# Editing a nanobody against a Desulfovibrio response regulator

The starting design is a 113-residue nanobody with no settled position on its target, a DNA-binding response regulator from Desulfovibrio vulgaris. Every structure and outcome here is computed, so statements about binding describe predicted interface quality, untested by experiment.

The target sequence: MNILIVEDDATIAATTAQALVDAGNEAMVASTLDEAREKAGSGAWDAIVLDLMLPDGDGADLLHELRERGDTVPVLVLSARQSVEDRVRHLESGSDDYLTKPFAISELLARLAALRRRSAGRPMSLTHSGLMLDLVHRKAYRDGCEMDLKGREFALLLLLMENAGTVVTRNMIVKRVWGYDFMPGSNIIDVQICQLREKTERNGAPRVIHTMRGVGYVFGLADAVA

The starting nanobody: DVQLQASGGGSVQAGGSLRLSCVASQNISSGVVMGWYRQVPGSQRERVALIVLSYTDYAGSVEGRFTISRDNAKNSIYLQMNNLKPEDSAVYYCRASLGGAYWGQGTQVTVSS

Predicted starting complex, target first:
Amino acid sequence: MNILIVEDDATIAATTAQALVDAGNEAMVASTLDEAREKAGSGAWDAIVLDLMLPDGDGADLLHELRERGDTVPVLVLSARQSVEDRVRHLESGSDDYLTKPFAISELLARLAALRRRSAGRPMSLTHSGLMLDLVHRKAYRDGCEMDLKGREFALLLLLMENAGTVVTRNMIVKRVWGYDFMPGSNIIDVQICQLREKTERNGAPRVIHTMRGVGYVFGLADAVA
Amino acid sequence: DVQLQASGGGSVQAGGSLRLSCVASQNISSGVVMGWYRQVPGSQRERVALIVLSYTDYAGSVEGRFTISRDNAKNSIYLQMNNLKPEDSAVYYCRASLGGAYWGQGTQVTVSS
């Protein structure tokens, strides 16, 4: 597996990385939340080991950002908290599993192996209405031709395609794509939809993103949404 | 693709020293796990030394004699090998964990008694 370790304690990070490499994996360390954002966005990871307590912020913000953009990479959260409330919060944040500190390396490896087995059934691509999303490499194609999508454009298209034929509300888009629990006073959704339409309709391709005025958007060919 | 080029091998008598170098073709962050491995013909490669951030670790057979170090400005790691023994004779490889395993070309170390 190719694993990103987000941990600011150099000893924990290095010994975890060593153990993963000794077990036949590849590992890379990010010591801050900002470094983790950069590396998580630029690499293809089979799993992320994520410490919530980082020097420049809360590691849960990374997890929320990943899930709101449609990234399904398995995440194992490292936590100092052991309460039932903490377990519920981790599961509600979209983490796949958690591990309390201090932890045994053997337990970490066992939980990562379990995550790998569960993720093996997850789709590697999504295809609908002539569009294909490569979820591993975060690339998008229309009729076999690559579309150059920015990170939020990809996340928005993924959200729409996952809900093909069903209305995706403006509140869902704001929460899933921007991570906001409130509706912003600007037209950020409309701008993003416009940019996405421009790219998906290039070369005269049929419209696949339809506006449901005052409610949201629906993905599909015109006959499928009528 | 990252290219790793290892050098500095050679022949030396027991008790001597050698310094191996591994130069990467591009900047590699200190969060990348790097190391030195060695292989005797007919055996599996074994890890001799590992470096990630400021943390280092060594195989028990070389601890106290070998030192791994990193020079980020030169995109390089080094292995200082002191008090060499005949059992240290092997082909030495550098390795980087960069979304997959990247290996340098081997450099031969031969220690005569």

Residues are numbered sequentially along each chain, without an antibody numbering scheme. All replacements are in the nanobody, whose binding loops are CDR1, CDR2 and CDR3.

## Round 1: V52W

V52, a small branched residue in CDR2 with no established partner on the target, becomes tryptophan. The calculation disfavors the change. The variant cannot be placed reliably either, so contacts offer no explanation, though the large indole ring may need more room than this position allows.

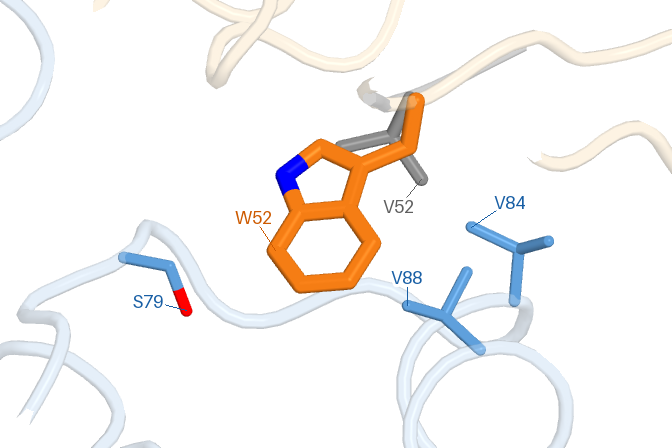
V52W near target S79, V84 and V88, with the old binder laid onto the new pose; the old side chain is gray, the new one orange and target residues blue. These views use one predicted model apiece and draw its polar contacts as dashes; a bond that most other predictions lack is treated as absent in the text.

## Round 2: L50I

Isoleucine replaces L50 in CDR2, whose contacts are also uncertain. Predicted binding is weaker than for the start, and the pose stays unresolved. The two side chains are equal in size, but isoleucine branches closer to the backbone, so shape may matter here.

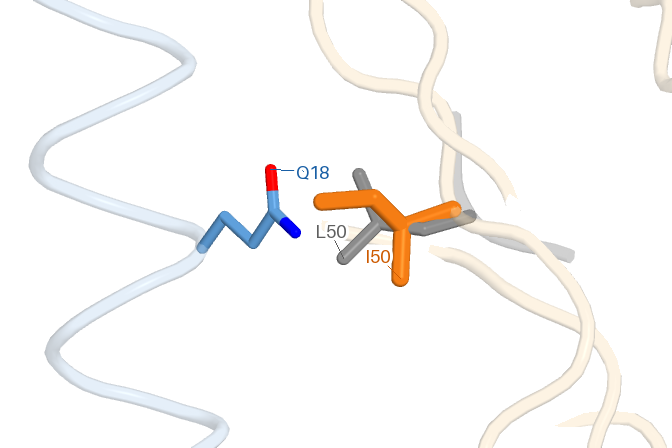
The L50I replacement, shown with target Q18.

## Round 3: V52L

Binder V52, still without a known contact, now becomes leucine, which is one carbon larger. This is predicted to be harmful. No dependable interface appears, but leucine and tryptophan together suggest that extra hydrophobic bulk does not suit the position.

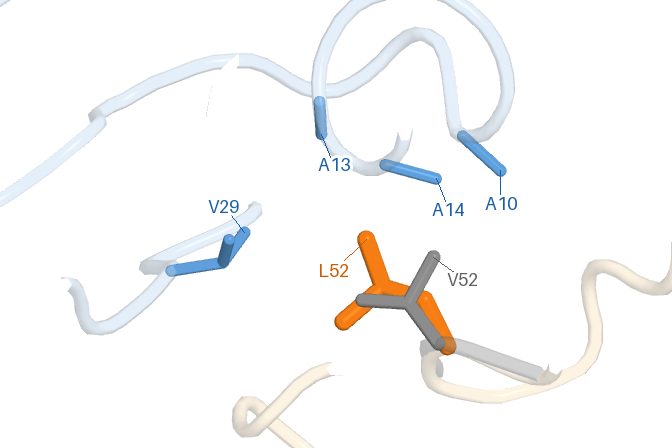
V52L with target A10, A13, A14 and V29, the old binder overlaid on the new pose.

## Round 4: S97G

In CDR3, S97 has no assignable partner in the starting design, and glycine removes its side chain. The variant is disfavored and its placement remains uncertain. Losing the small polar group or loosening the backbone could be responsible.

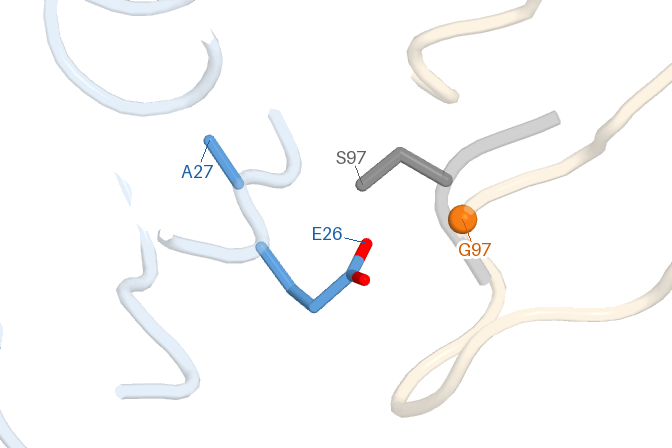
S97G alongside target E26 and A27.

## Round 5: V33M

Long, flexible methionine takes the place of V33, a CDR1 residue with undetermined contacts. The result is weaker predicted binding. A compact side chain may fit better here, although there is no trustworthy pose to check that against.

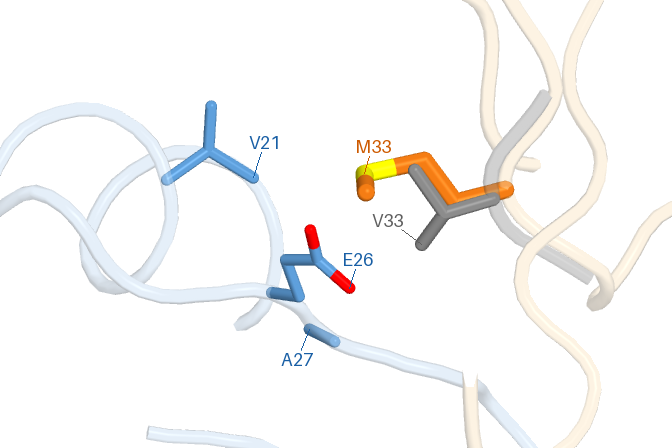
V33M with target V21, E26 and A27, the old binder superposed on the new pose.

## Round 6: Y55E

Y55 in CDR2, with no defined target neighbor, trades its aromatic ring for the negative charge of glutamate. The calculation prefers the starting design. With the complex still unsettled, the cost of losing the ring cannot be separated from that of adding the charge.

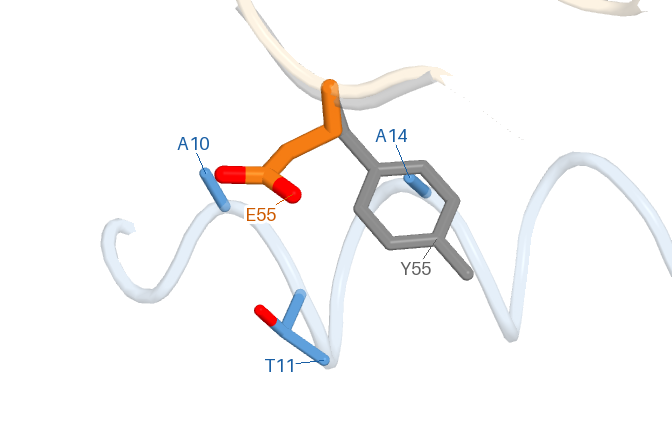
Y55E near target A10, T11 and A14, with the old binder laid onto the new pose.

## Round 7: G31D

Aspartate adds a short acidic side chain at G31 in CDR1, where no contact is yet established. Predicted binding weakens, and the nanobody still lacks a clear site. Glycine permits backbone shapes that other residues resist, and the loop may depend on one.

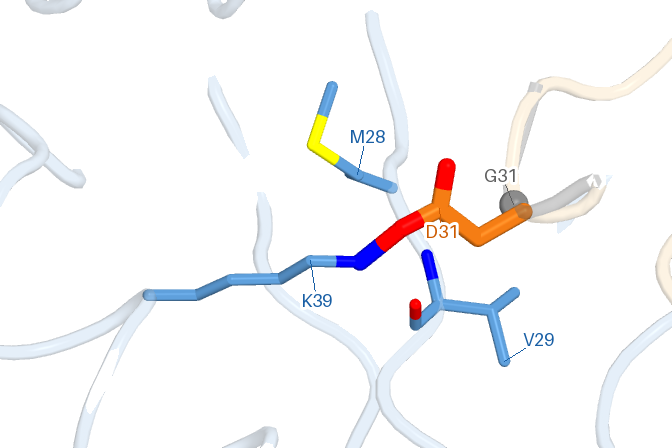
G31D with target M28, V29 and K39, the old binder overlaid on the new pose.

## Round 8: S97A

Binder S97, its partners still unknown, loses only its hydroxyl on becoming alanine. The replacement is predicted to be harmful, and it yields no reliable contacts. Since alanine does not loosen the backbone as glycine does, the missing hydroxyl is the simpler guess for both results.

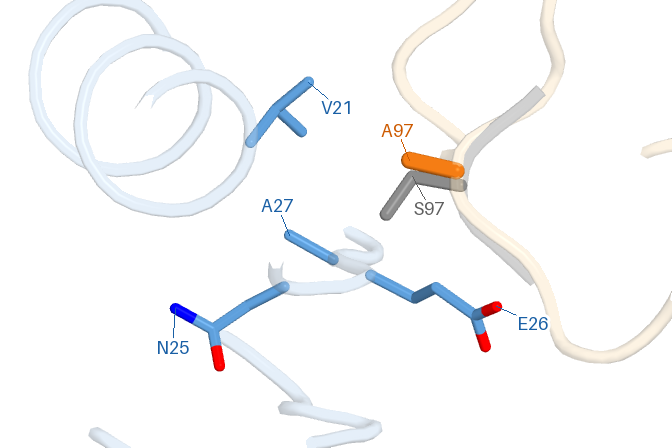
S97A with target V21, N25, E26 and A27, the old binder superposed on the new pose.

## Round 9: G31I

Binder G31, which has no confirmed place against the target, takes on the branched hydrocarbon of isoleucine. This is disfavored by the calculation, and the pose is again doubtful. An acidic and a nonpolar replacement now fare alike, suggesting that the trouble is having a side chain here at all.

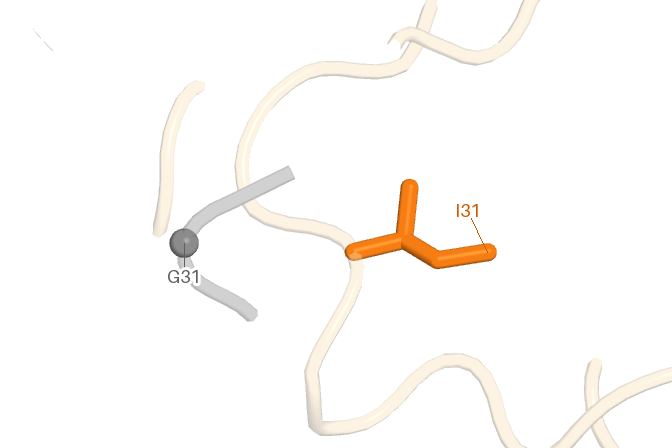
G31I with the old binder laid onto the new pose and no target residue close enough to draw.

## Round 10: R95F

Phenylalanine replaces R95, a positively charged CDR3 residue with no identified partner. Binding is predicted to be weaker, so the start remains the running best. The lost charge may matter, but the variant is too uncertainly placed to show why.

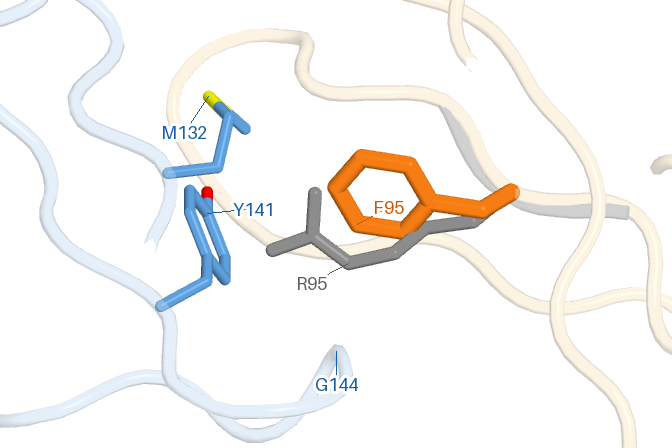
R95F near target M132, Y141 and G144, the old binder overlaid on the new pose.

## Round 11: D57N

D57 in CDR2, also without defined contacts, becomes asparagine, exchanging a carboxylate for a neutral amide of nearly the same shape. Predicted binding is far stronger, and D57N is carried forward as the running best.

The nanobody now has a well-defined pose, with N57 resting against target Q18. Elsewhere, binder L53 meets target A10, and binder S97 engages target E26 and A27. Charge is a plausible reason for so large an effect. This face of the target includes acidic E26 and also D22, about one helical turn from Q18, so removing a negative charge may relieve repulsion. An amide is also less costly to shield from water than a carboxylate.

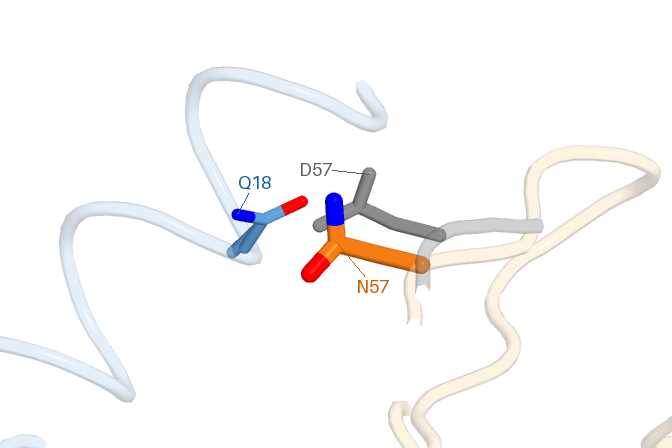
The D57N replacement beside target Q18.

## Round 12: S97Y

In the running best, binder S97 lies against target E26 and forms hydrogen bonds with it and with the backbone of target A27. Here it becomes tyrosine. The calculation strongly disfavors this, and the defined pose is lost. Tyrosine retains a hydroxyl but holds it at the far end of a ring, probably well beyond the spot that serine reaches.

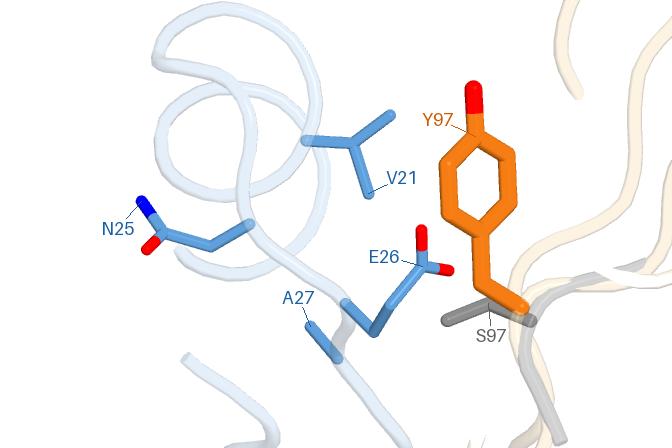
S97Y with target V21, N25, E26 and A27, the variant laid onto the earlier design's pose.

## Round 13: L53Y

L53 in CDR2 sits against A10 on a target helix, and tyrosine takes its place. Predicted binding is much weaker than with D57N alone. The nanobody can no longer be placed with confidence. Leucine offers a nonpolar surface to the alanine's methyl group, and a longer, stiffer ring with a polar tip may not fit the same space.

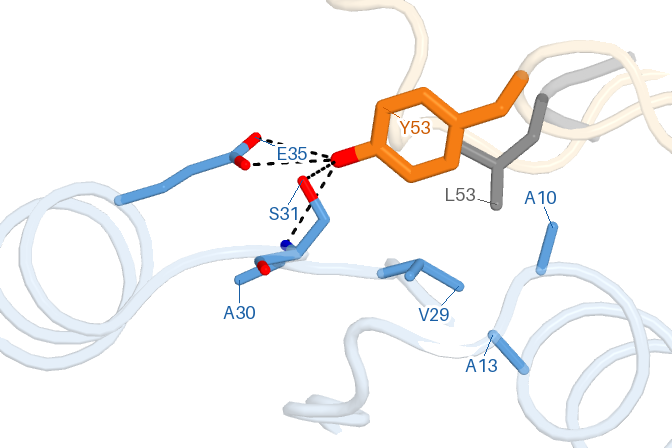
L53Y among target A10, A13, V29, A30, S31 and E35.

## Round 14: S97Q

Glutamine puts a long, flexible amide where binder S97 bonds to target E26 and A27. It is predicted to be very harmful, leaving no dependable pose. Glutamine can both donate and accept hydrogen bonds, so the likely problem is its length at a spot so close to the target's backbone.

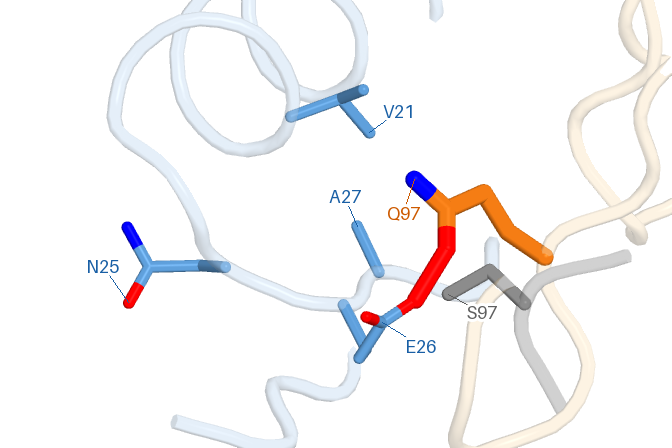
S97Q shown with target V21, N25, E26 and A27.

## Round 15: S97N

Asparagine offers a shorter amide in place of binder S97 and its bonds to target E26 and A27. Predicted binding falls sharply, and the D57N design stays the running best. The variant's position on the target is uncertain. Taken with glycine, alanine, tyrosine and glutamine, this suggests that the site needs both serine's small size and its hydroxyl.

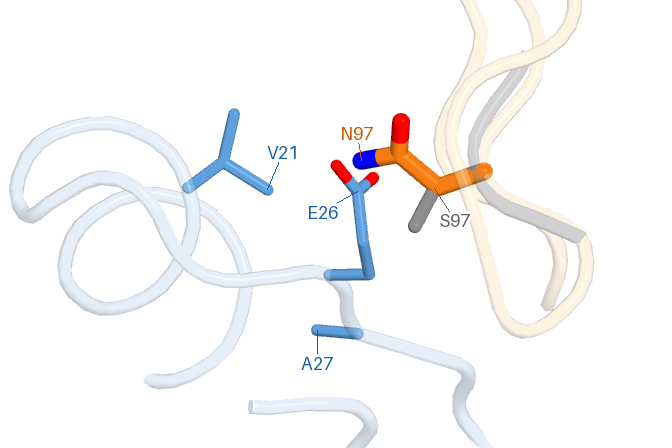
S97N next to target V21, E26 and A27.

## Round 16: L98G

L98 in CDR3 only grazes target M28, and glycine removes its side chain entirely. The replacement is predicted to be helpful, and it joins D57N in the running best.

G98 makes faint contact with target E26, A27, M28 and W45, while binder A101 newly settles against target E26. The leucine apparently contributes little, and removing its bulk or freeing the backbone may let CDR3 lie closer to the target strand.

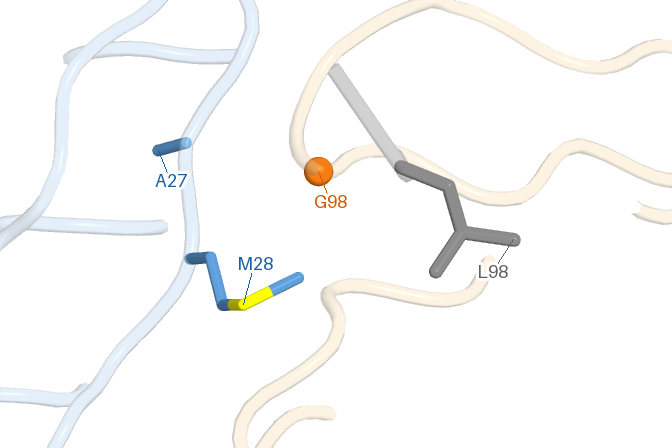
L98G alongside target A27 and M28.

## The D57N/L98G design

The best design overall is D57N/L98G, with far stronger predicted binding than the start and a confidently modelled interface. D57N supplies the large step, and L98G adds a further gain.

Its sequence: DVQLQASGGGSVQAGGSLRLSCVASQNISSGVVMGWYRQVPGSQRERVALIVLSYTNYAGSVEGRFTISRDNAKNSIYLQMNNLKPEDSAVYYCRASGGGAYWGQGTQVTVSS

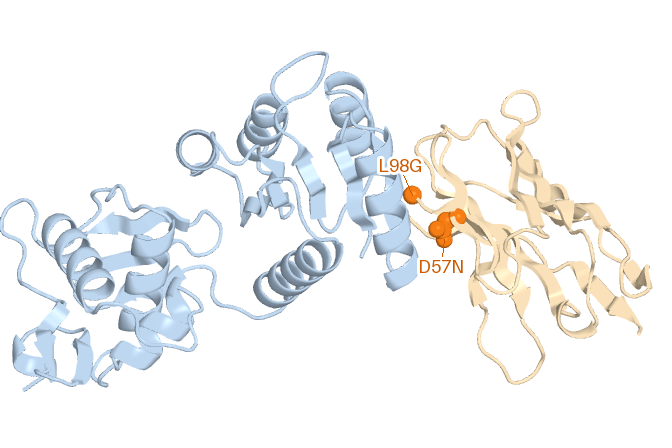
The whole final complex, with the target pale blue, the binder pale orange and the D57N/L98G changes as orange spheres.

## What this target wants from a binder

The predictions favor a binder that covers both the target helix running through A10 to D22 and the strand from E26 to V29.

The helix is rich in alanine and takes mostly nonpolar partners. Binder L53 covers target A10, binder V52 meets target A14 and A17, and binder V33 and L50 lean on target V21, with L50 also reaching target Q18. Binder Y55 lies across target A14, T15 and Q18 and forms a hydrogen bond to Q18. Beside that same glutamine, binder position 57 favors neutral asparagine over aspartate.

The strand calls for close polar contacts. Binder G31 makes a backbone-to-backbone hydrogen bond with target V29, and the small hydroxyl-bearing S97 of the binder bonds to target E26 and the A27 backbone. Glycine is favored over leucine at binder position 98, with nearby A101 resting on target E26. The target's acids are met by arginines, in salt bridges from binder R95 to target E26 and from binder framework residue R47 to target D22.

The predictions argue most strongly against a negative charge at binder position 57, tyrosine at 53 and larger side chains at 97. They also disfavor removing the S97 hydroxyl, enlarging V33 or V52, adding a side chain at G31, and the replacements L50I, Y55E and R95F. Those results agree with the final interface, but they come from a design with no settled pose, so their structural explanations remain tentative.